# Designing a minibinder against a recombinase catalytic domain

This site asks one binder to suit several kinds of chemistry. Arginines and glutamates lie among exposed hydrophobic side chains and a glycine-rich loop, and any polar group the binder covers needs a partner to replace the water it loses. The target is a resolvase/invertase-type recombinase catalytic domain-containing protein from Oscillospiraceae, and the binder is a helical protein of 94 residues. All structures and binding effects here are computational predictions, not experimental measurements.

Target sequence: MMNRQSNKITALYCRVGGSCGDMDGLIRRNQMERLAGYAAGHGLQNSEFFCDWGIPGSTPERPEYQRMLREIEAGNVSDLIVVSINRLWREWEAGYEFFCSVLPNHDVTLHILQENSISTPQDLKDAAARYEELLALFQLESQRGGRK

Starting binder: SESRKKLNKEMMLKTLKQLLKKVKDQLDELKKSAKKSKVTKEAIEMIESMIESIEEALEEVEESDGEDEEDLDEFFDEMEDKIEANEAMIKLLQ

Modelled complex:
Amino acid sequence: MMNRQSNKITALYCRVGGSCGDMDGLIRRNQMERLAGYAAGHGLQNSEFFCDWGIPGSTPERPEYQRMLREIEAGNVSDLIVVSINRLWREWEAGYEFFCSVLPNHDVTLHILQENSISTPQDLKDAAARYEELLALFQLESQRGGRK
Amino acid sequence: SESRKKLNKEMMLKTLKQLLKKVKDQLDELKKSAKKSKVTKEAIEMIESMIESIEEALEEVEESDGEDEEDLDEFFDEMEDKIEANEAMIKLLQ
């Protein structure tokens, strides 16, 4: 008997800005269907939706994002699935703490449909290390410019 | 700093290019798979307008020094919502 994902959640995160009027309902359902279809096609069990409707991705003040974060920090989540990075955070840099610390430190694998990518906790730690190298290069360039 | 501005510009350009590719792929899919109709023609024109908007944003970012990209947050949300709308519309028109 296989016990991978036994009691852990597959988190399906949805966010829509609400800019399409009468089509907003269809767009919300389509995003949910794409995420659920992905999870089923990959054999991921215990799917749970976390959906923030009509809230920008540039703020952490999203109720379902915060509920998902609590489940991740409690160790209840094995996989997180989104259609694109923009649905979680505007840009990878804006969500640095989430992508580079929270997810890998709680053993969460990230799936991004638009990129057709799966990033394990180790993949995320490696990306964090590369980002830190770039920041160090910024410091060296500033020092070589003679500025304090 | 100059290096941080350059990195920010590069990230914005990468994001815009990914959006452009996705929307162009949706246009190609619509042209190949949808029944010919007035509604399909209107959908093609809407997606072509999106492409023009993204191309214009690319030009603006290319010409910038990386300091003035804060206003793209609303643009990215709008494009992602429209990409989802395009996906749903293509399914309906097949």

At the start, binder helix 3 makes most of the contacts, setting acidic side chains against target R15, R34, R87 and R90, while helix 1 rests on target F138. Mutations are always in the binder. Each candidate is built from and compared with the reference, the best design so far.

## Candidate 1: K6R

K6R is predicted to be neutral. Binder K6 has no steady contact, whereas the arginine forms a salt bridge with target E141. An exposed ion pair may barely repay the cost of displacing water. The starting design remains the reference.

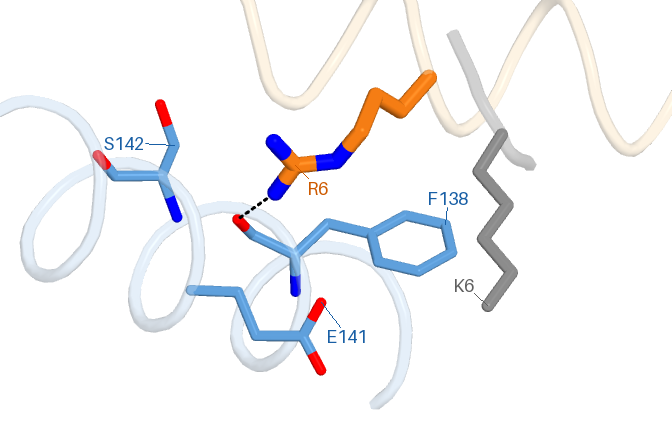
K6R near target F138, E141 and S142, with the old side chain gray, the new one orange and target residues blue. The close-ups each come from a single predicted structure, whose polar contacts are dashed; some don't hold up in repeat predictions, and the text doesn't count them.

## Candidate 2: Q18K

With Q18K, the design is predicted to bind more tightly. The glutamine has no lasting partner, but the lysine pairs with target E115, and binder D77 gains a hydrogen bond to the backbone of target G57. The new charge pair plausibly anchors the middle of helix 1. This candidate becomes the reference.

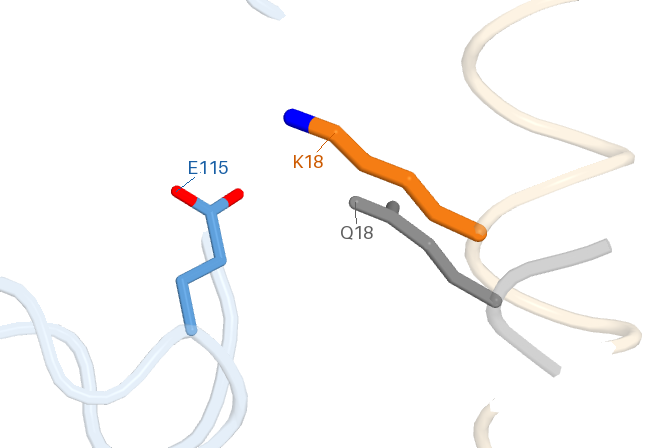
Q18K beside target E115.

## Candidate 3: M12N+L19A+E69R

M12N+L19A+E69R scores far above the reference in predicted binding. Of the old residues, only E69 touches the target, grazing R90. Now binder N12 hydrogen-bonds to target N86 and R90, including the R90 backbone, binder R69 forms a salt bridge with target E91, and binder A19 brushes target Q114.

Helix 1 also gains links from binder R4, N8 and T15 to target E93, the W92 backbone and N86, respectively, while binder D73 and D77 lose some polar contacts. Better seating of helix 1 may explain the gain, but no single mutation can be credited. All three are carried forward.

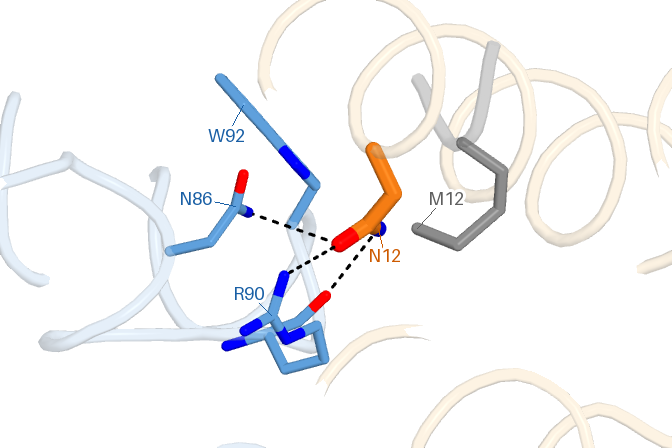
M12N with target N86, R90 and W92, the old binder laid onto the new pose.

## Candidate 4: E78Y

E78Y leaves predicted binding about the same. The glutamate lies against target S19, and the larger tyrosine reaches C20 as well. However, binder D81 loses its hydrogen bonds to target S19, which may offset the extra packing. The mutation is not kept.

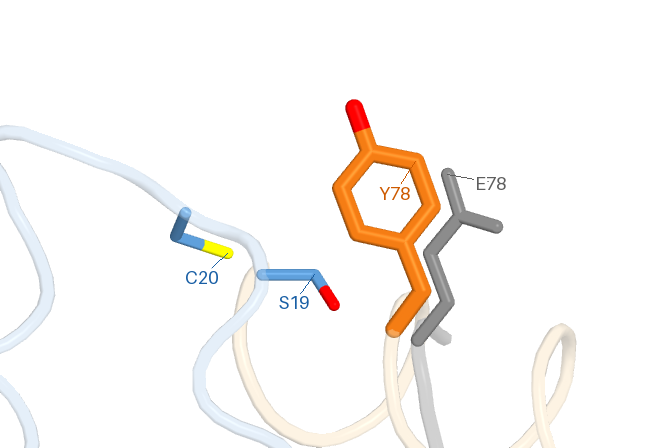
E78Y beside target S19 and C20.

## Candidate 5: D81E+E87N

D81E+E87N is predicted to bind more weakly. Binder D81 hydrogen-bonds to the backbone of target G17, G18 and S19 and to the S19 side chain. The longer glutamate keeps only the G17 bond among these, retains the salt bridge with target R87 and packs against target V16 and I27. Binder N87 trades a salt bridge with target R34 for a hydrogen bond to N30. Either change could be responsible, and neither is kept.

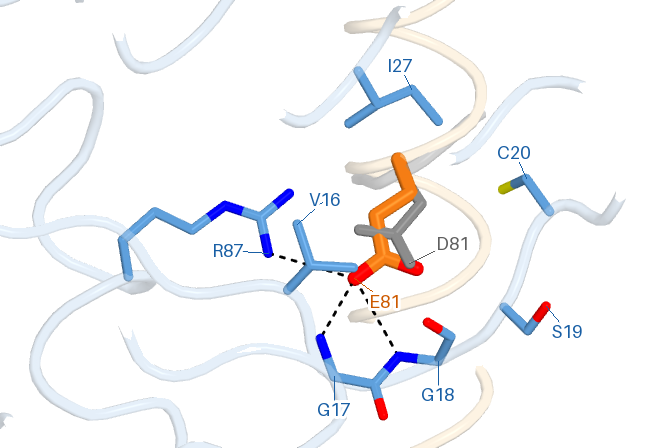
D81E with the target stretch from V16 to C20, plus I27 and R87.

## Candidate 6: K6R+E10F

The pair K6R+E10F is predicted to be beneficial. Both old side chains already lie against target F138. Binder R6 keeps that contact and adds a salt bridge with target E141 and hydrogen bonds to S142 and the F138 backbone. Binder F10 replaces a charge beside target F138 with an aromatic ring, a more natural neighbor.

K6R alone is neutral in candidate 1, which points toward F10, but the background has since changed and the two may cooperate. Both enter the reference.

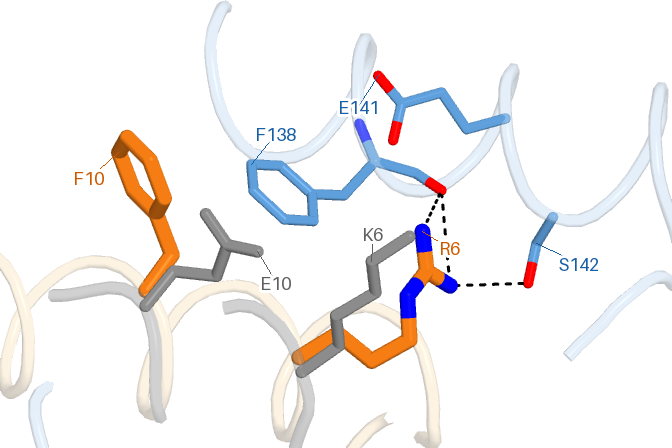
K6R+E10F around target F138, E141 and S142.

## Candidate 7: R4K+E87S

R4K+E87S makes no appreciable difference to predicted binding. Like the arginine, binder K4 packs against target E93 and L135 and pairs with E93. Binder S87 gives up the salt bridge to target R34 and only skims N30, suggesting that this bridge is dispensable. The reference is unchanged.

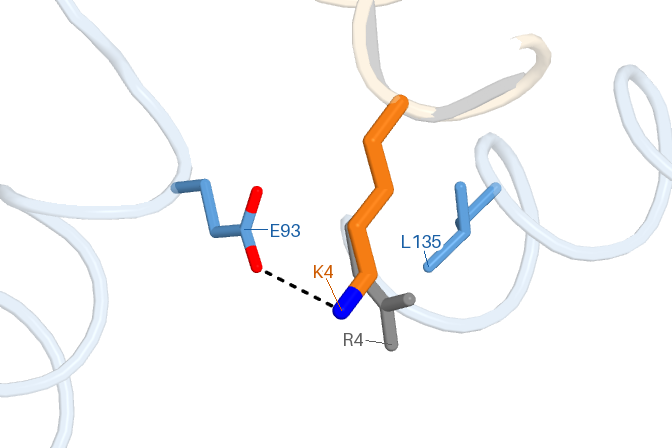
R4K next to target E93 and L135.

## Candidate 8: K22F+E84D

K22F+E84D is predicted to be strongly deleterious. Binder F22 lies against target Q114 but cannot donate the lysine's hydrogen bond to its backbone. Binder D84 keeps the glutamate's contacts with target I27, Q31 and R87. Farther away, binder R6 and N8 lose their bonds to the target backbone at F138 and W92. The shorter acid may shift the binder to reach its partners, though its effect is not isolated. The pair is dropped.

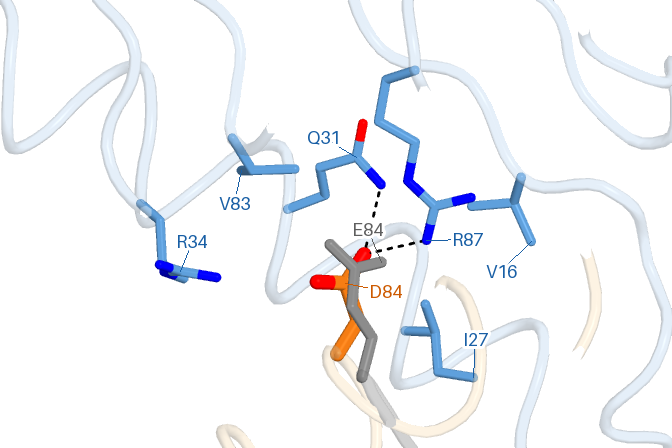
E84D among target residues including I27, Q31, R34 and R87.

## Candidate 9: K22F+I83E+E84D

K22F+I83E+E84D scores below the reference in predicted binding. Binder F22 loses hold of target Q114, and position 83 has no steady target contact before or after. Binder D84 still meets target I27 and R87 but no longer bonds to Q31. The lost hydrogen bonds may account for the decline, but not for its being milder than in candidate 8. None of the three is kept.

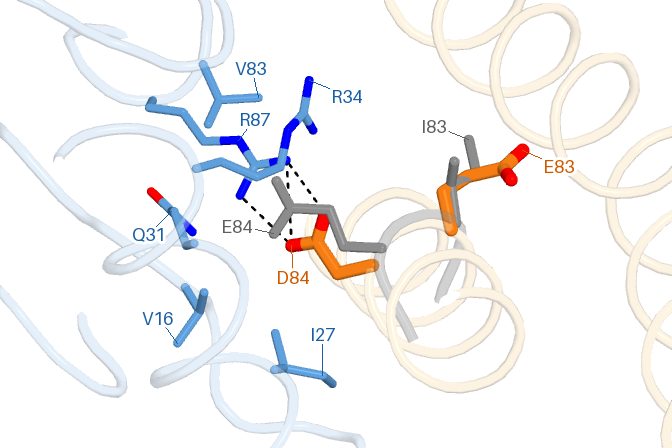
E84D and I83E near target I27, Q31, R34 and R87.

## Candidate 10: R4K+S33L

R4K+S33L is predicted to bind much more weakly. Binder K4 keeps the salt bridge with target E93 but leaves L135, and binder N8, N12 and T15 each lose a hydrogen bond. Since candidate 7 tolerates R4K, suspicion falls on S33L. Position 33 has no steady target contact in either form, so any effect is probably indirect. The reference stands.

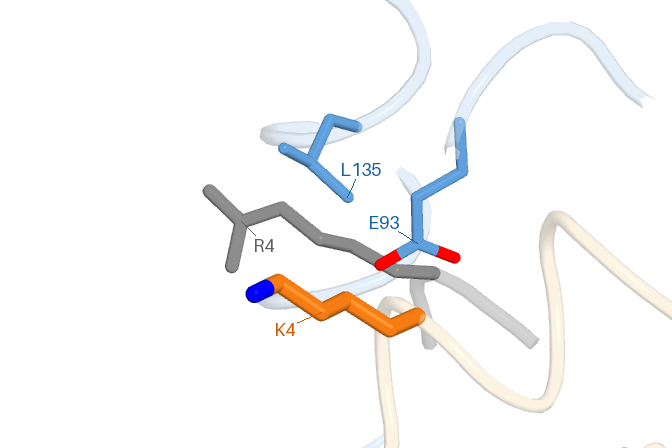
R4K with target E93 and L135.

## Candidate 11: I83E+E84D

Predicted binding for I83E+E84D falls far below the reference. Binder E83 grazes target Q114, while binder D84 exchanges the hydrogen bond to target Q31 for a salt bridge with R34. Binder R6, N8 and N12 all lose bonds to the target backbone, so the added ion pair appears to be poor compensation. Both mutations are discarded.

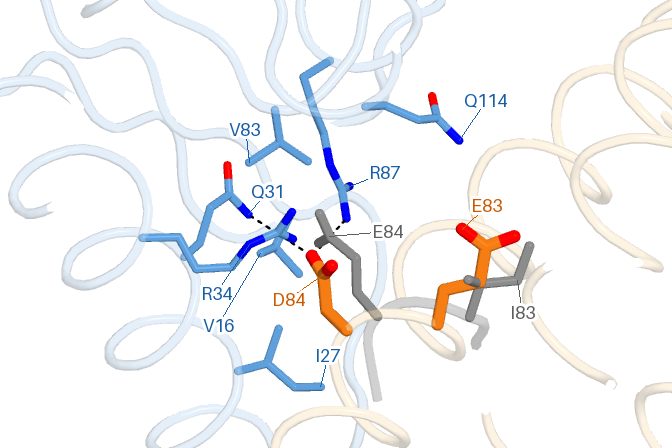
E84D and I83E with target residues including Q31, R34, R87 and Q114.

## Candidate 12: S3A+I83E

For S3A+I83E, the prediction is strongly deleterious. Binder A3 packs against target F138 and Q139 as the serine does, and binder E83 gains a hydrogen bond to target Q114. Yet binder R6 and N8 lose their backbone partners, and binder L7 leaves target L134. Replacing isoleucine with a charge may disturb the binder's own packing, but S3A could also contribute. Neither is retained.

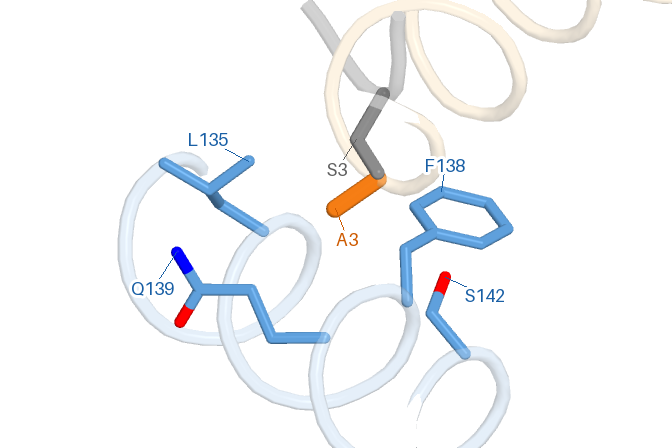
S3A near target L135, F138, Q139 and S142.

## Candidate 13: R4K

On its own, R4K is predicted to be neutral. The lysine preserves the salt bridge with target E93 and the packing against L135. A long, positively charged side chain seems sufficient here, and the reference keeps its arginine.

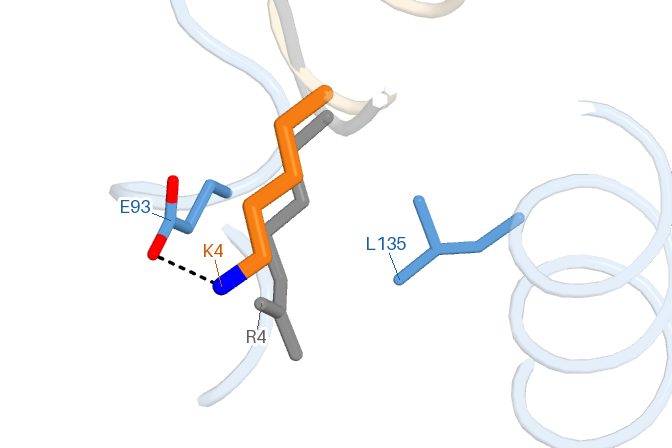
R4K alongside target E93 and L135.

## Candidate 14: S3A+D28K+E87S

With S3A+D28K+E87S, the design is predicted to bind far more weakly. Binder A3 keeps the serine's contacts, position 28 stays clear of the target, and binder S87 loses the bridge to target R34, as it does without penalty in candidate 7. Binder R6 loses its hydrogen bonds to target F138 and S142. S3A and D28K are the likelier causes, but their own contacts offer no explanation. The candidate is set aside.

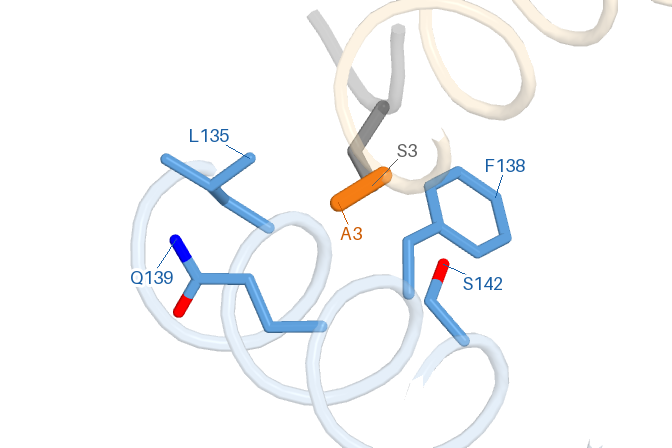
S3A with target L135, F138, Q139 and S142.

## Candidate 15: D77N+D81E

D77N+D81E scores far below the reference in predicted binding. Binder D77 forms salt bridges with target R15 and R90, whereas the uncharged asparagine contacts only R90, through packing and a hydrogen bond. Binder E81 keeps its hold on the target's glycine-rich loop and R87 but sits close to the like-charged target D24. Binder N12 and T15 each lose a hydrogen bond. Removing a charge between two arginines is a plausible cost, although D81E may share the blame. Neither is carried forward.

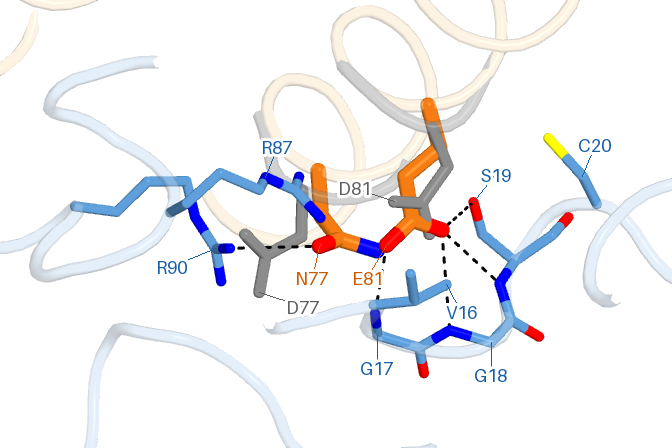
D81E and D77N near the target stretch from V16 to C20, plus R87 and R90.

## Candidate 16: R4K+K22F+E87S

R4K+K22F+E87S is predicted to be deleterious. Binder K4 still pairs with target E93, binder S87 bonds to target N30 instead of R34, and binder F22 replaces the hydrogen bond to the target Q114 backbone with packing. Binder R6 and N8 lose hydrogen bonds too. Only K22F separates this design from the neutral candidate 7, so it carries the penalty in this background. The reference is retained.

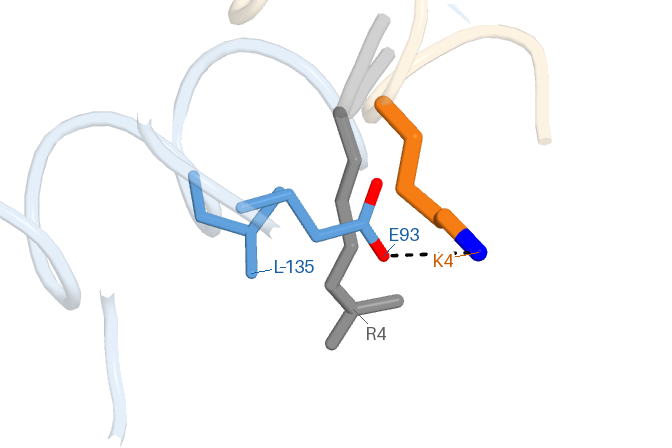
R4K in relation to target E93 and L135.

## The final design

The best design is candidate 6, which carries K6R+E10F+M12N+Q18K+L19A+E69R. It scores far above the start in predicted binding, and its interface is modelled with confidence.

Final binder: SESRKRLNKFMNLKTLKKALKKVKDQLDELKKSAKKSKVTKEAIEMIESMIESIEEALEEVEESDGEDREDLDEFFDEMEDKIEANEAMIKLLQ

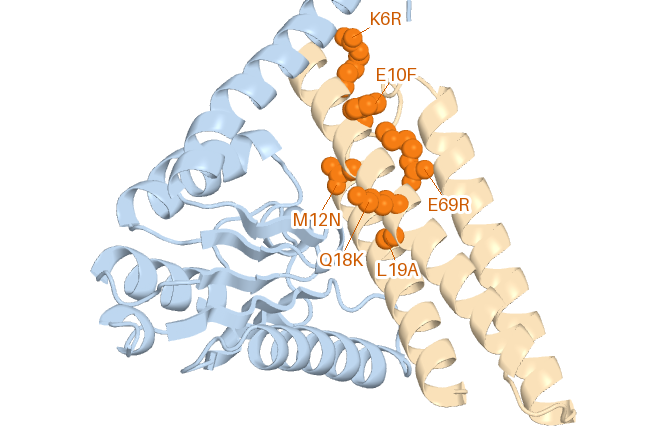
The final complex, with the target pale blue, the binder pale orange and side chains that differ from the start as orange spheres.

## What this target wants from a binder

The predictions favor a helix 1 that is engaged along its length. Binder L7 and F10 cover the hydrophobic patch around target F138, with R6 bonding at its rim. Position 4 takes arginine or lysine opposite target E93, and position 18 favors lysine opposite E115. Small polar side chains at binder positions 8, 12 and 15 bond to target N86 and the stretch from R90 to W92, while binder K22 reaches the target Q114 backbone.

On helix 3, the predictions favor keeping binder D77, E80, D81 and E84, which face target R15, R87, R90 and the glycine-rich loop. Binder positions 78 and 87 appear more permissive.

Every candidate containing K22F, D81E, I83E, E84D or S3A scores lower, as do those with D77N, S33L or D28K. All are best avoided, although none is tested alone. Many of these designs gain a local contact while losing hydrogen bonds along helix 1, so the predictions favor changes that leave that network intact.